# A nanobody against a response regulator

The target is a response regulator from Pseudomonadota, possibly a single domain of it.

Target sequence: MRVLLVDDDPFVRRVIAQELLSDLRIQLEGQAGTLREGRRLLMQHEFDVLMVDIRLGDGSGFELIEEAKKHRSAAE

Starting nanobody, numbered sequentially rather than by an antibody scheme: EVQLQASGGGLVQAGGSLRLSCAASGRYFKYMDIAWFRQAPGKEREFVTAIYGLPRSTSYTDSVKGRFTISRDNAKNTVYLEMNSLKPEDTAVYYCATPKRVVLGPSISRSDYAYWGQGTQVTVSS

The predicted pose of the binder on its target:
Amino acid sequence: MRVLLVDDDPFVRRVIAQELLSDLRIQLEGQAGTLREGRRLLMQHEFDVLMVDIRLGDGSGFELIEEAKKHRSAAE
Amino acid sequence: EVQLQASGGGLVQAGGSLRLSCAASGRYFKYMDIAWFRQAPGKEREFVTAIYGLPRSTSYTDSVKGRFTISRDNAKNTVYLEMNSLKPEDTAVYYCATPKRVVLGPSISRSDYAYWGQGTQVTVSS
Repeated sequence: MRVLLVDDDPFVRRVIAQELLSDLRIQLEGQAGTLREGRRLLMQHEFDVLMVDIRLGDGSGFELIEEAKKHRSAAE
Repeated sequence: EVQLQASGGGLVQAGGSLRLSCAASGRYFKYMDIAWFRQAPGKEREFVTAIYGLPRSTSYTDSVKGRFTISRDNAKNTVYLEMNSLKPEDTAVYYCATPKRVVLGPSISRSDYAYWGQGTQVTVSS
């Protein structure tokens, strides 16, 4: 299962990433700390799961969710 | 800003019904997971039920299945908890909460609930 992780706290993000990587069924395809970088991940990677902090320093994580849904819709 | 406001508590006789409301702020309400927790005197806060935004679904703790129904109204940014066949053991302060993170896709874990409303007291008399 391919995962993208976006969380603006680098310590929390590292802990989550380590926990994800301990599961052999999970492939961490990318991680980012901002909405801008999260958008880049959507364009660069295929994924099954997007995990996003709802509050990011440069905007709302819900914006990234909305954009990800549109990309999946357009691709399918 | 995530803001939650729980309301609708009160005193009711056993076997009665009550509806709680959790009003939320923001235009992304339709994507929010919102859960109800309760805390009885001298006990730890416990999960009661949740309504999920992505994908849309619900879950219930065993002790309330068939008696409680969670729903949402996206036009009013409000989640409702319909409580029927109430028992004295349902007496508690009820809280609504939402997680720190949102997940799109198959669930691999649920985030800790980080944003909490003020509680509303439900008292069920014998």

All structures and effects on binding described here are computed predictions, not measurements.

## The CDR1 tyrosines and the CDR3 strand

Variant 1. Binder Tyr28 and Tyr31 rest on target Phe62 and Glu66, with Tyr31 also reaching Lys69. Binder Lys100 forms salt bridges with target Asp7 and Asp53 and a backbone hydrogen bond with Ile54. How would binding shift with Tyr28Thr, Tyr31Leu and Lys100Arg?

Result: It is predicted to weaken greatly, and the binder can no longer be placed reliably. Losing both rings is a plausible cause, though this variant cannot separate the three mutations.

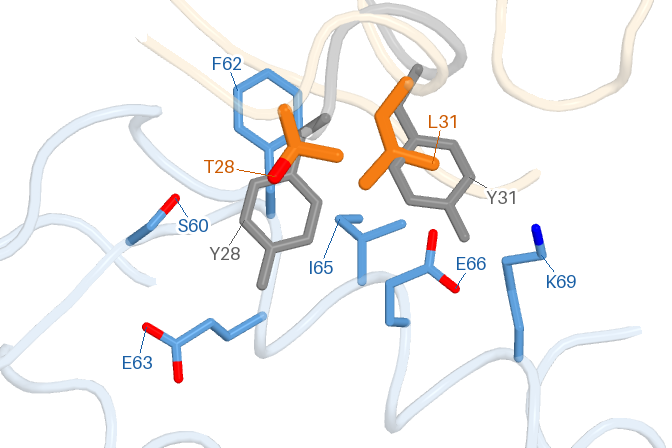
Tyr31Leu and Tyr28Thr near target Phe62, Glu66 and Lys69, with old side chains gray, new ones orange and target residues blue. The close-ups each come from a single predicted structure, whose polar contacts are dashed; the description keeps to bonds found in a majority of the models.

Variant 2. Would Tyr31Arg alone, replacing the ring that lies against target Phe62, Glu66 and Lys69, make the nanobody bind any differently?

Result: Yes, far more weakly in the prediction, with no trustworthy pose. A flexible, charged chain probably substitutes poorly for a ring on this helix. The starting design remains the parent.

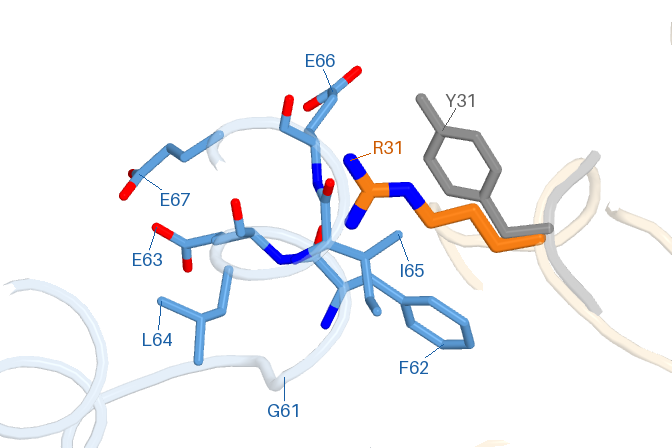
Tyr31Arg laid onto the parent's pose, near target Phe62, Ile65 and Glu66.

Variant 3. Binder Lys100 pairs with target Asp7 and Asp53. With Lys100Arg alone, would the complex be more or less stable?

Result: More stable, as modelled, and this becomes the parent. Arginine generally suits clustered carboxylates, but this model shows only its backbone hydrogen bond to target Ile54, so the contacts do not explain the gain.

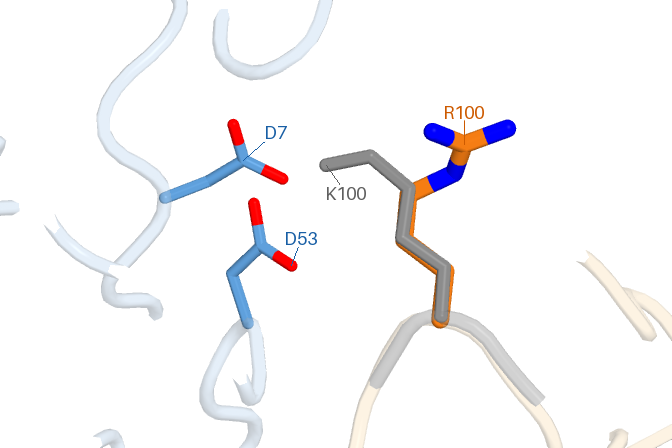
Lys100Arg with target Asp7 and Asp53.

Variant 4. Binder Arg101 forms a salt bridge with target Asp7 and touches Ile16, Val52 and Asp53, while binder Ser109 and Arg110 have no lasting partners. Do Arg101His, Ser109Gly and Arg110Ile weaken or strengthen the grip?

Result: They strengthen the predicted grip, and all three are carried forward. His101 hydrogen-bonds to target Asp7, keeps the other contacts and adds Met51. Ile110 meets target Glu19, Leu20 and Met51, while Gly109 stays unengaged. Binder Arg100 now reaches target Val12. Added nonpolar contact may help, but no single mutation can be credited.

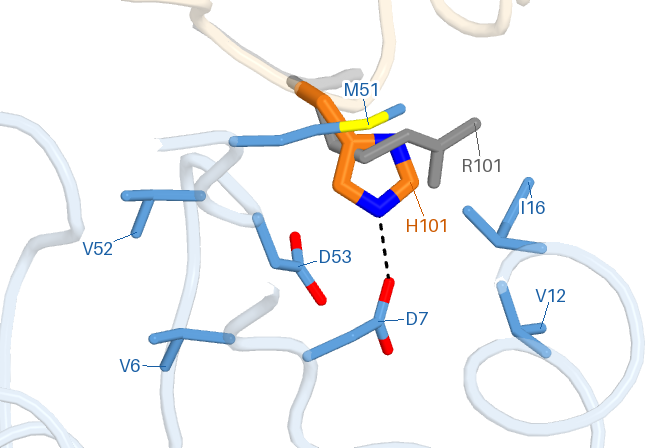
Arg101His among target Asp7, Ile16, Met51, Val52 and Asp53.

Variant 5. Binder His101 bonds to target Asp7 and fits against Ile16, Met51, Val52 and Asp53. Does His101Leu improve complementarity?

Result: No, computed binding worsens sharply. Leucine retains only target Val52 and Asp53. The site seems to need a side chain that both fills it and gives Asp7 a polar partner.

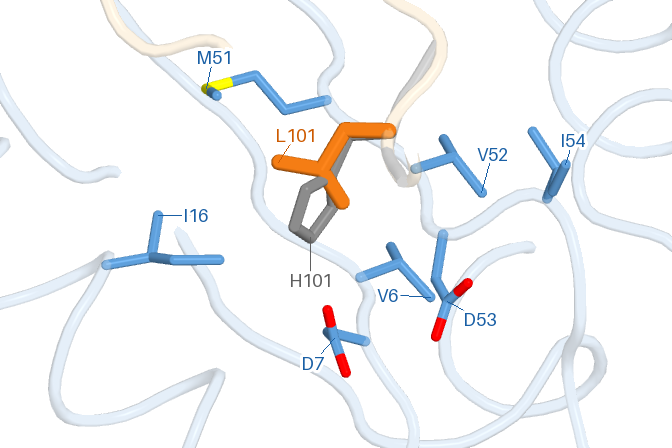
His101Leu with target Asp7, Ile16, Val52 and Asp53.

Variant 6. In the parent, binder Tyr31 lies against target Phe62, Glu66 and Lys69 and hydrogen-bonds to Glu66. How does Tyr31Phe stack up?

Result: Roughly level in predicted binding, so the parent keeps tyrosine. Phenylalanine loses the hydrogen bond but touches the same residues, suggesting that the ring matters more than the hydroxyl.

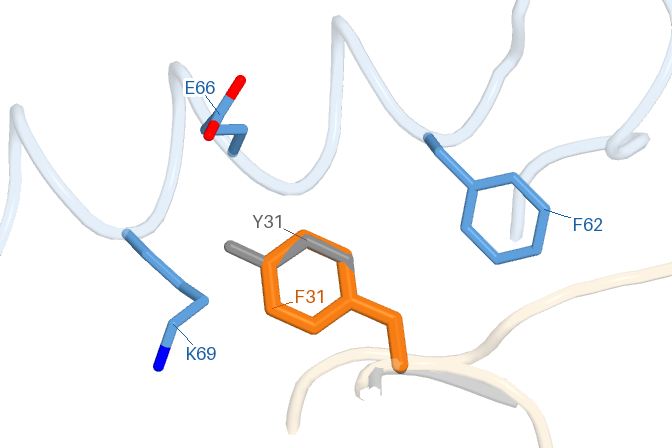
Tyr31Phe beside target Phe62, Glu66 and Lys69.

Variant 7. Binder Arg100 now forms salt bridges with target Asp7 and Asp53 and touches Val12. How would binding shift with the reversal Arg100Lys?

Result: It is predicted to stay about the same, and arginine is retained. Lysine loses target Val12 but keeps the salt bridges and backbone bond. Despite the result of variant 3, either positive residue appears adequate in this background.

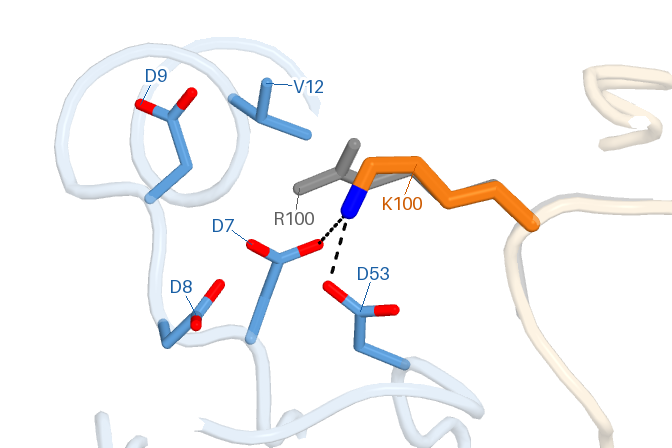
Arg100Lys near target Asp7, Val12 and Asp53.

Variant 8. Binder Tyr31 and His101 hydrogen-bond to target Glu66 and Asp7 respectively, and binder Ile108 contacts target Leu20, Ile26 and Val49. Would Tyr31Arg, His101Gln and Ile108Val change binding?

Result: Yes, it is expected to be much weaker. Arg31 forms a salt bridge with target Glu66 but loses Lys69. Gln101 still bonds to target Asp7 but leaves Ile16 and Asp53, and Val108 adds target Met51. Tyr31Arg is a likely contributor, since it was damaging alone.

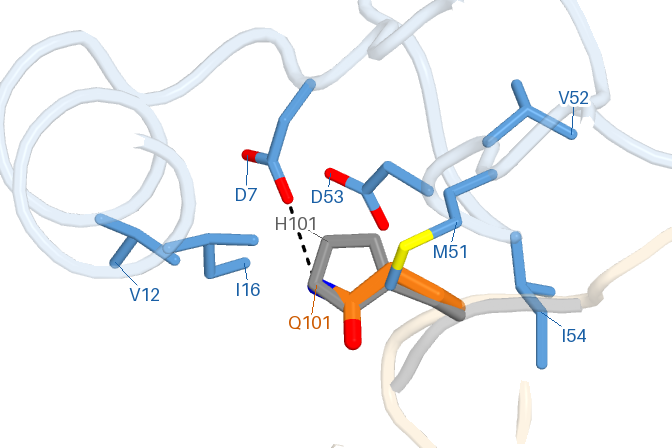
His101Gln with target Asp7, Ile16, Met51 and Val52.

Variant 9. Binder Tyr28 touches target Phe62 and Glu66, binder Arg100 pairs with target Asp7 and Asp53, and binder Val103 meets target Met51. Would Tyr28Gly, Arg100Ile and Val103Tyr make the complex more or less stable?

Result: Far less stable, by prediction. Gly28 only grazes target Phe62, Ile100 keeps just the backbone bond, and Tyr103 still meets target Met51. The lost ring and salt bridges may both contribute.

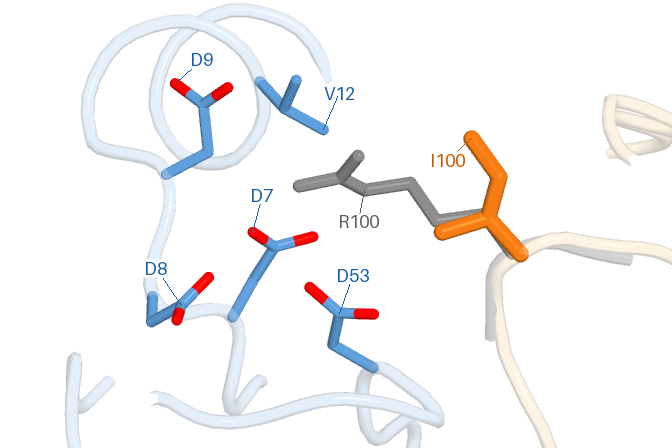
Arg100Ile near target Asp7, Val12 and Asp53.

## The tip and base of CDR3

Variant 10. Binder Gly105 lightly brushes target Asp48 and Arg72. Does Gly105Lys weaken or strengthen the grip?

Result: It greatly weakens the modelled grip. Lysine presses its positive charge close to target Arg72, while binder His101 loses target Ile16 and binder Pro106 loses target Met1. Repulsion, added bulk or the loss of glycine's flexibility could be shifting the loop.

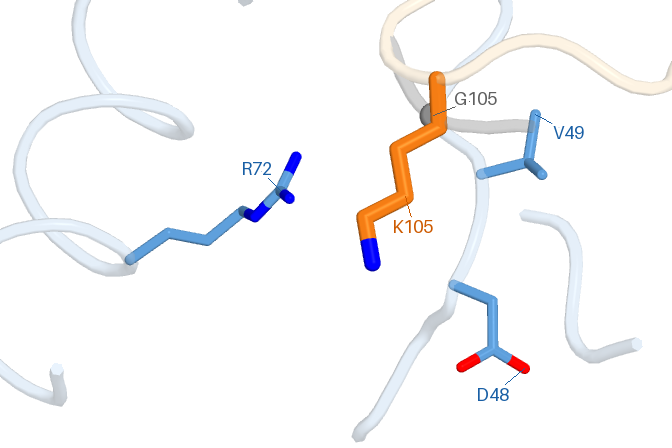
Gly105Lys beside target Asp48, Val49 and Arg72.

Variant 11. Binder Tyr115 leans on target Ile54. Does Tyr115Trp improve complementarity?

Result: No, predicted binding worsens. Tryptophan makes no consistent contact with the target, perhaps because its larger ring cannot settle where tyrosine does.

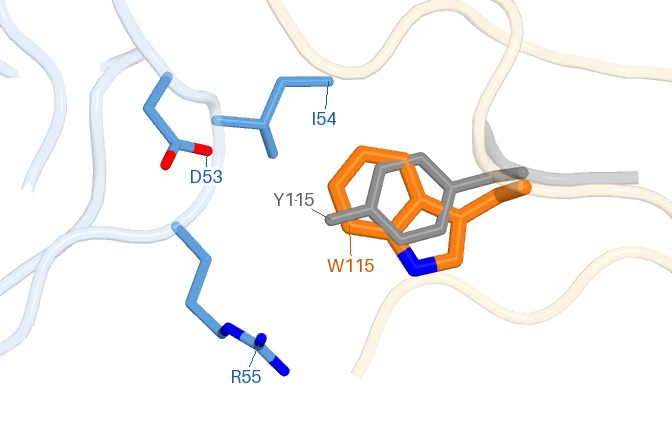
Tyr115Trp near target Asp53, Ile54 and Arg55.

## Around target Phe62, Asp7 and Ile54

Variant 12. Binder Tyr28 and Tyr31 cover target Phe62 and Glu66, and binder His101 bonds to target Asp7. How does a variant with Tyr28Ile, Tyr31Trp and His101Asn compare with the parent?

Result: Far behind in computed binding. Its placement is too uncertain for contacts to be read. Disturbing two patches at once may be responsible.

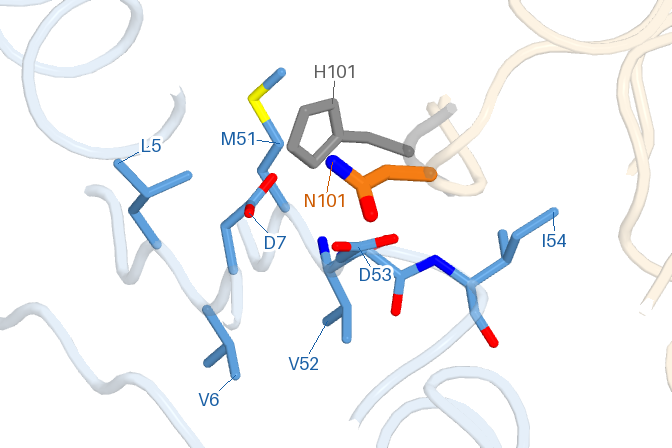
His101Asn laid onto the parent's pose, near target Asp7, Met51 and Asp53.

Variant 13. How would binding shift if Tyr115Leu replaced the binder ring that touches target Ile54?

Result: It is predicted to weaken. Leucine still reaches target Ile54, so the contacts do not readily explain the drop. Since tryptophan also falls short, tyrosine's particular size and shape may matter.

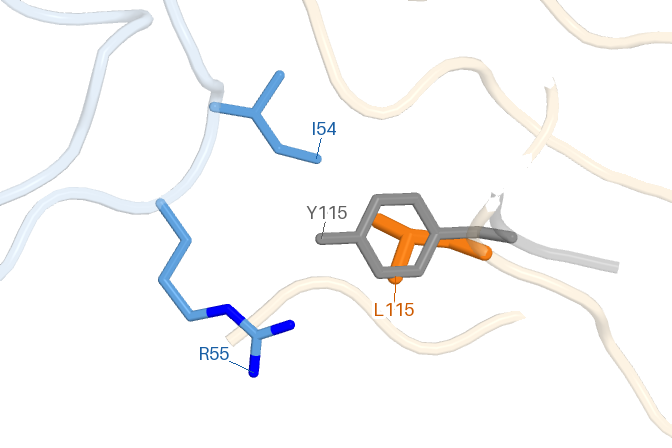
Tyr115Leu with target Ile54 and Arg55.

Variant 14. Binder Arg100 and His101 both engage target Asp7. Binder Val102 pairs backbones with target Val52 and nestles among Ile54, Phe62 and Ile65. Would Arg100Glu, His101Phe and Val102Thr alter binding?

Result: Yes, it is predicted to be far weaker, and no dependable arrangement emerges. Any of the three could contribute: glutamate brings negative charge toward aspartates, phenylalanine lacks a hydrogen-bonding group, and threonine puts a hydroxyl in a nonpolar pocket.

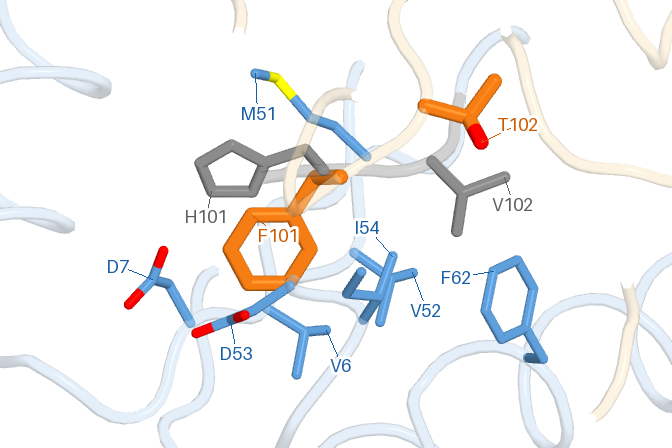
His101Phe and Val102Thr laid onto the parent's pose, near target Asp7, Val52, Ile54 and Phe62.

Variant 15. Binder Arg100 bridges to target Asp7 and Asp53 and touches Val12. With Arg100His, would the complex be more or less stable?

Result: Less stable, as computed. Histidine keeps the backbone bond and hydrogen-bonds to target Asp53, but loses the salt bridges and Val12. Being shorter and mostly neutral, it probably serves this acidic patch less well.

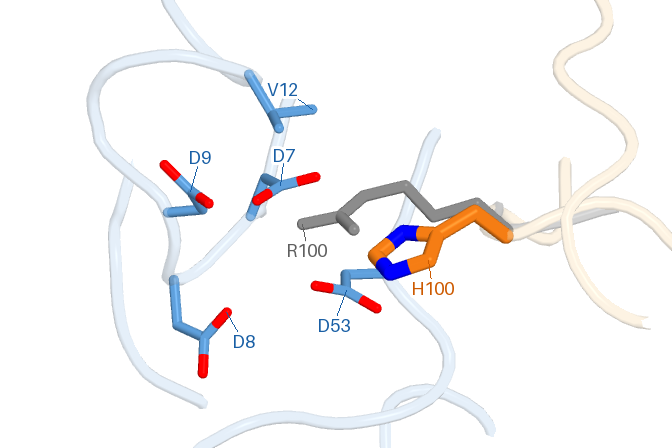
Arg100His near target Asp7, Val12 and Asp53.

Variant 16. Binder Val102 sits among target Val52, Ile54, Phe62 and Ile65. Does Val102Ile weaken or strengthen the grip?

Result: It weakens the predicted grip. Isoleucine keeps those neighbours and adds target Gly61, while binder His101 loses target Ile16 and settles against Asp7. The pocket may already be full, so that extra bulk nudges the strand.

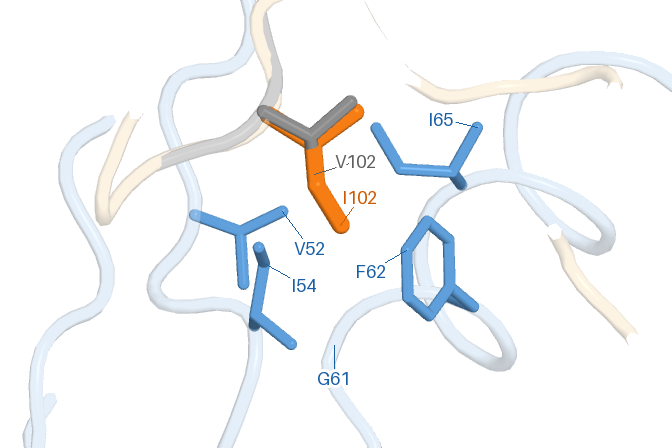
Val102Ile among target Val52, Ile54, Gly61, Phe62 and Ile65.

## CDR1 and CDR2

Variant 17. Binder Tyr28 spans target Phe62 and Glu66. Does Tyr28Ile alone improve complementarity?

Result: No, modelled binding worsens greatly. Isoleucine touches only target Phe62, and binder Val102 and Tyr115 lose their packing against target Val52 and Ile54 respectively. The broad ring may help seat the whole binder.

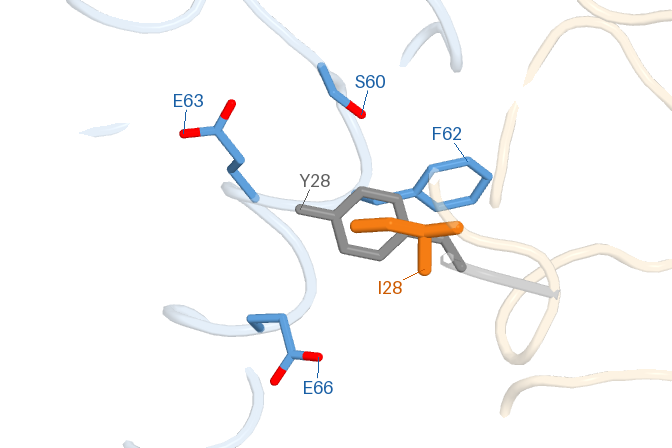
Tyr28Ile near target Phe62 and Glu66.

Variant 18. Binder Tyr31 lies across target Phe62, Glu66 and Lys69. How does Tyr31Val measure up to the parent?

Result: Behind it in predicted binding. Valine reaches only target Phe62. Because phenylalanine is tolerated here, lost coverage of the helix is a likelier cause than the lost hydrogen bond.

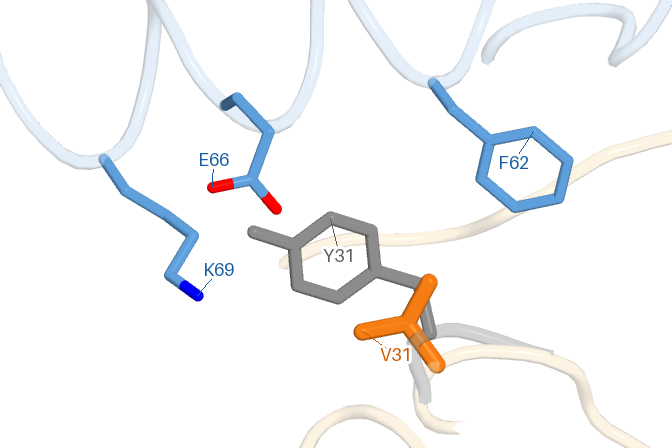
Tyr31Val beside target Phe62, Glu66 and Lys69.

Variant 19. Binder Pro55, in CDR2, has no persistent contact with the target. How would binding shift with Pro55Arg?

Result: It is predicted to strengthen, and the mutation is kept. The new arginine finds no regular partner either, so direct contacts do not explain the gain. Binder Leu54 now touches target Ile65, while binder Tyr28 loses target Glu66. Removing proline may let CDR2 settle differently.

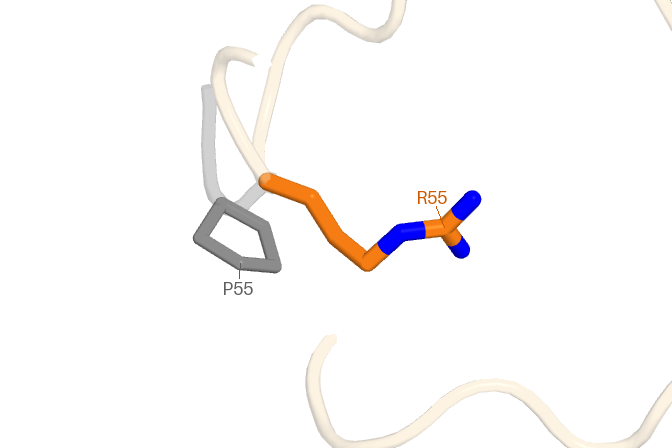
Pro55Arg, with no target residue close enough to be drawn.

## The whole interface

The best design is variant 19, which carries Pro55Arg, Lys100Arg, Arg101His, Ser109Gly and Arg110Ile. Its predicted binding is far better than that of the starting design, and its interface is modelled with confidence.

Final sequence: EVQLQASGGGLVQAGGSLRLSCAASGRYFKYMDIAWFRQAPGKEREFVTAIYGLRRSTSYTDSVKGRFTISRDNAKNTVYLEMNSLKPEDTAVYYCATPRHVVLGPSIGISDYAYWGQGTQVTVSS

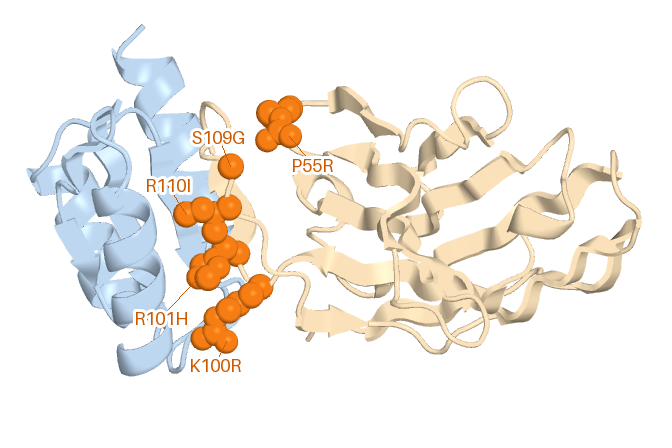
The final complex, with the target pale blue, the binder pale orange and side chains that differ from the start as orange spheres.

The predictions favor a CDR3 whose backbone at positions 100, 102 and 104 pairs with target Ile54, Val52 and Leu50. Along it, they prefer a long positive side chain at 100 for the target's aspartates, histidine at 101 for both hydrogen bonding and fit, and a compact valine at 102. Binder Ile108 and Ile110 cover the nonpolar surface around target Met51, though neither position is tested alone.

On the target helix bearing Phe62, the predictions favor aromatic rings at binder positions 28 and 31, with the hydroxyl at 31 dispensable. They also prefer tyrosine at binder position 115 and, perhaps indirectly, arginine over proline at 55. They argue against trading the CDR1 rings for aliphatic or charged side chains, removing the positive charge at 100, putting leucine at 101, enlarging Val102, or replacing Gly105 with lysine beside target Arg72.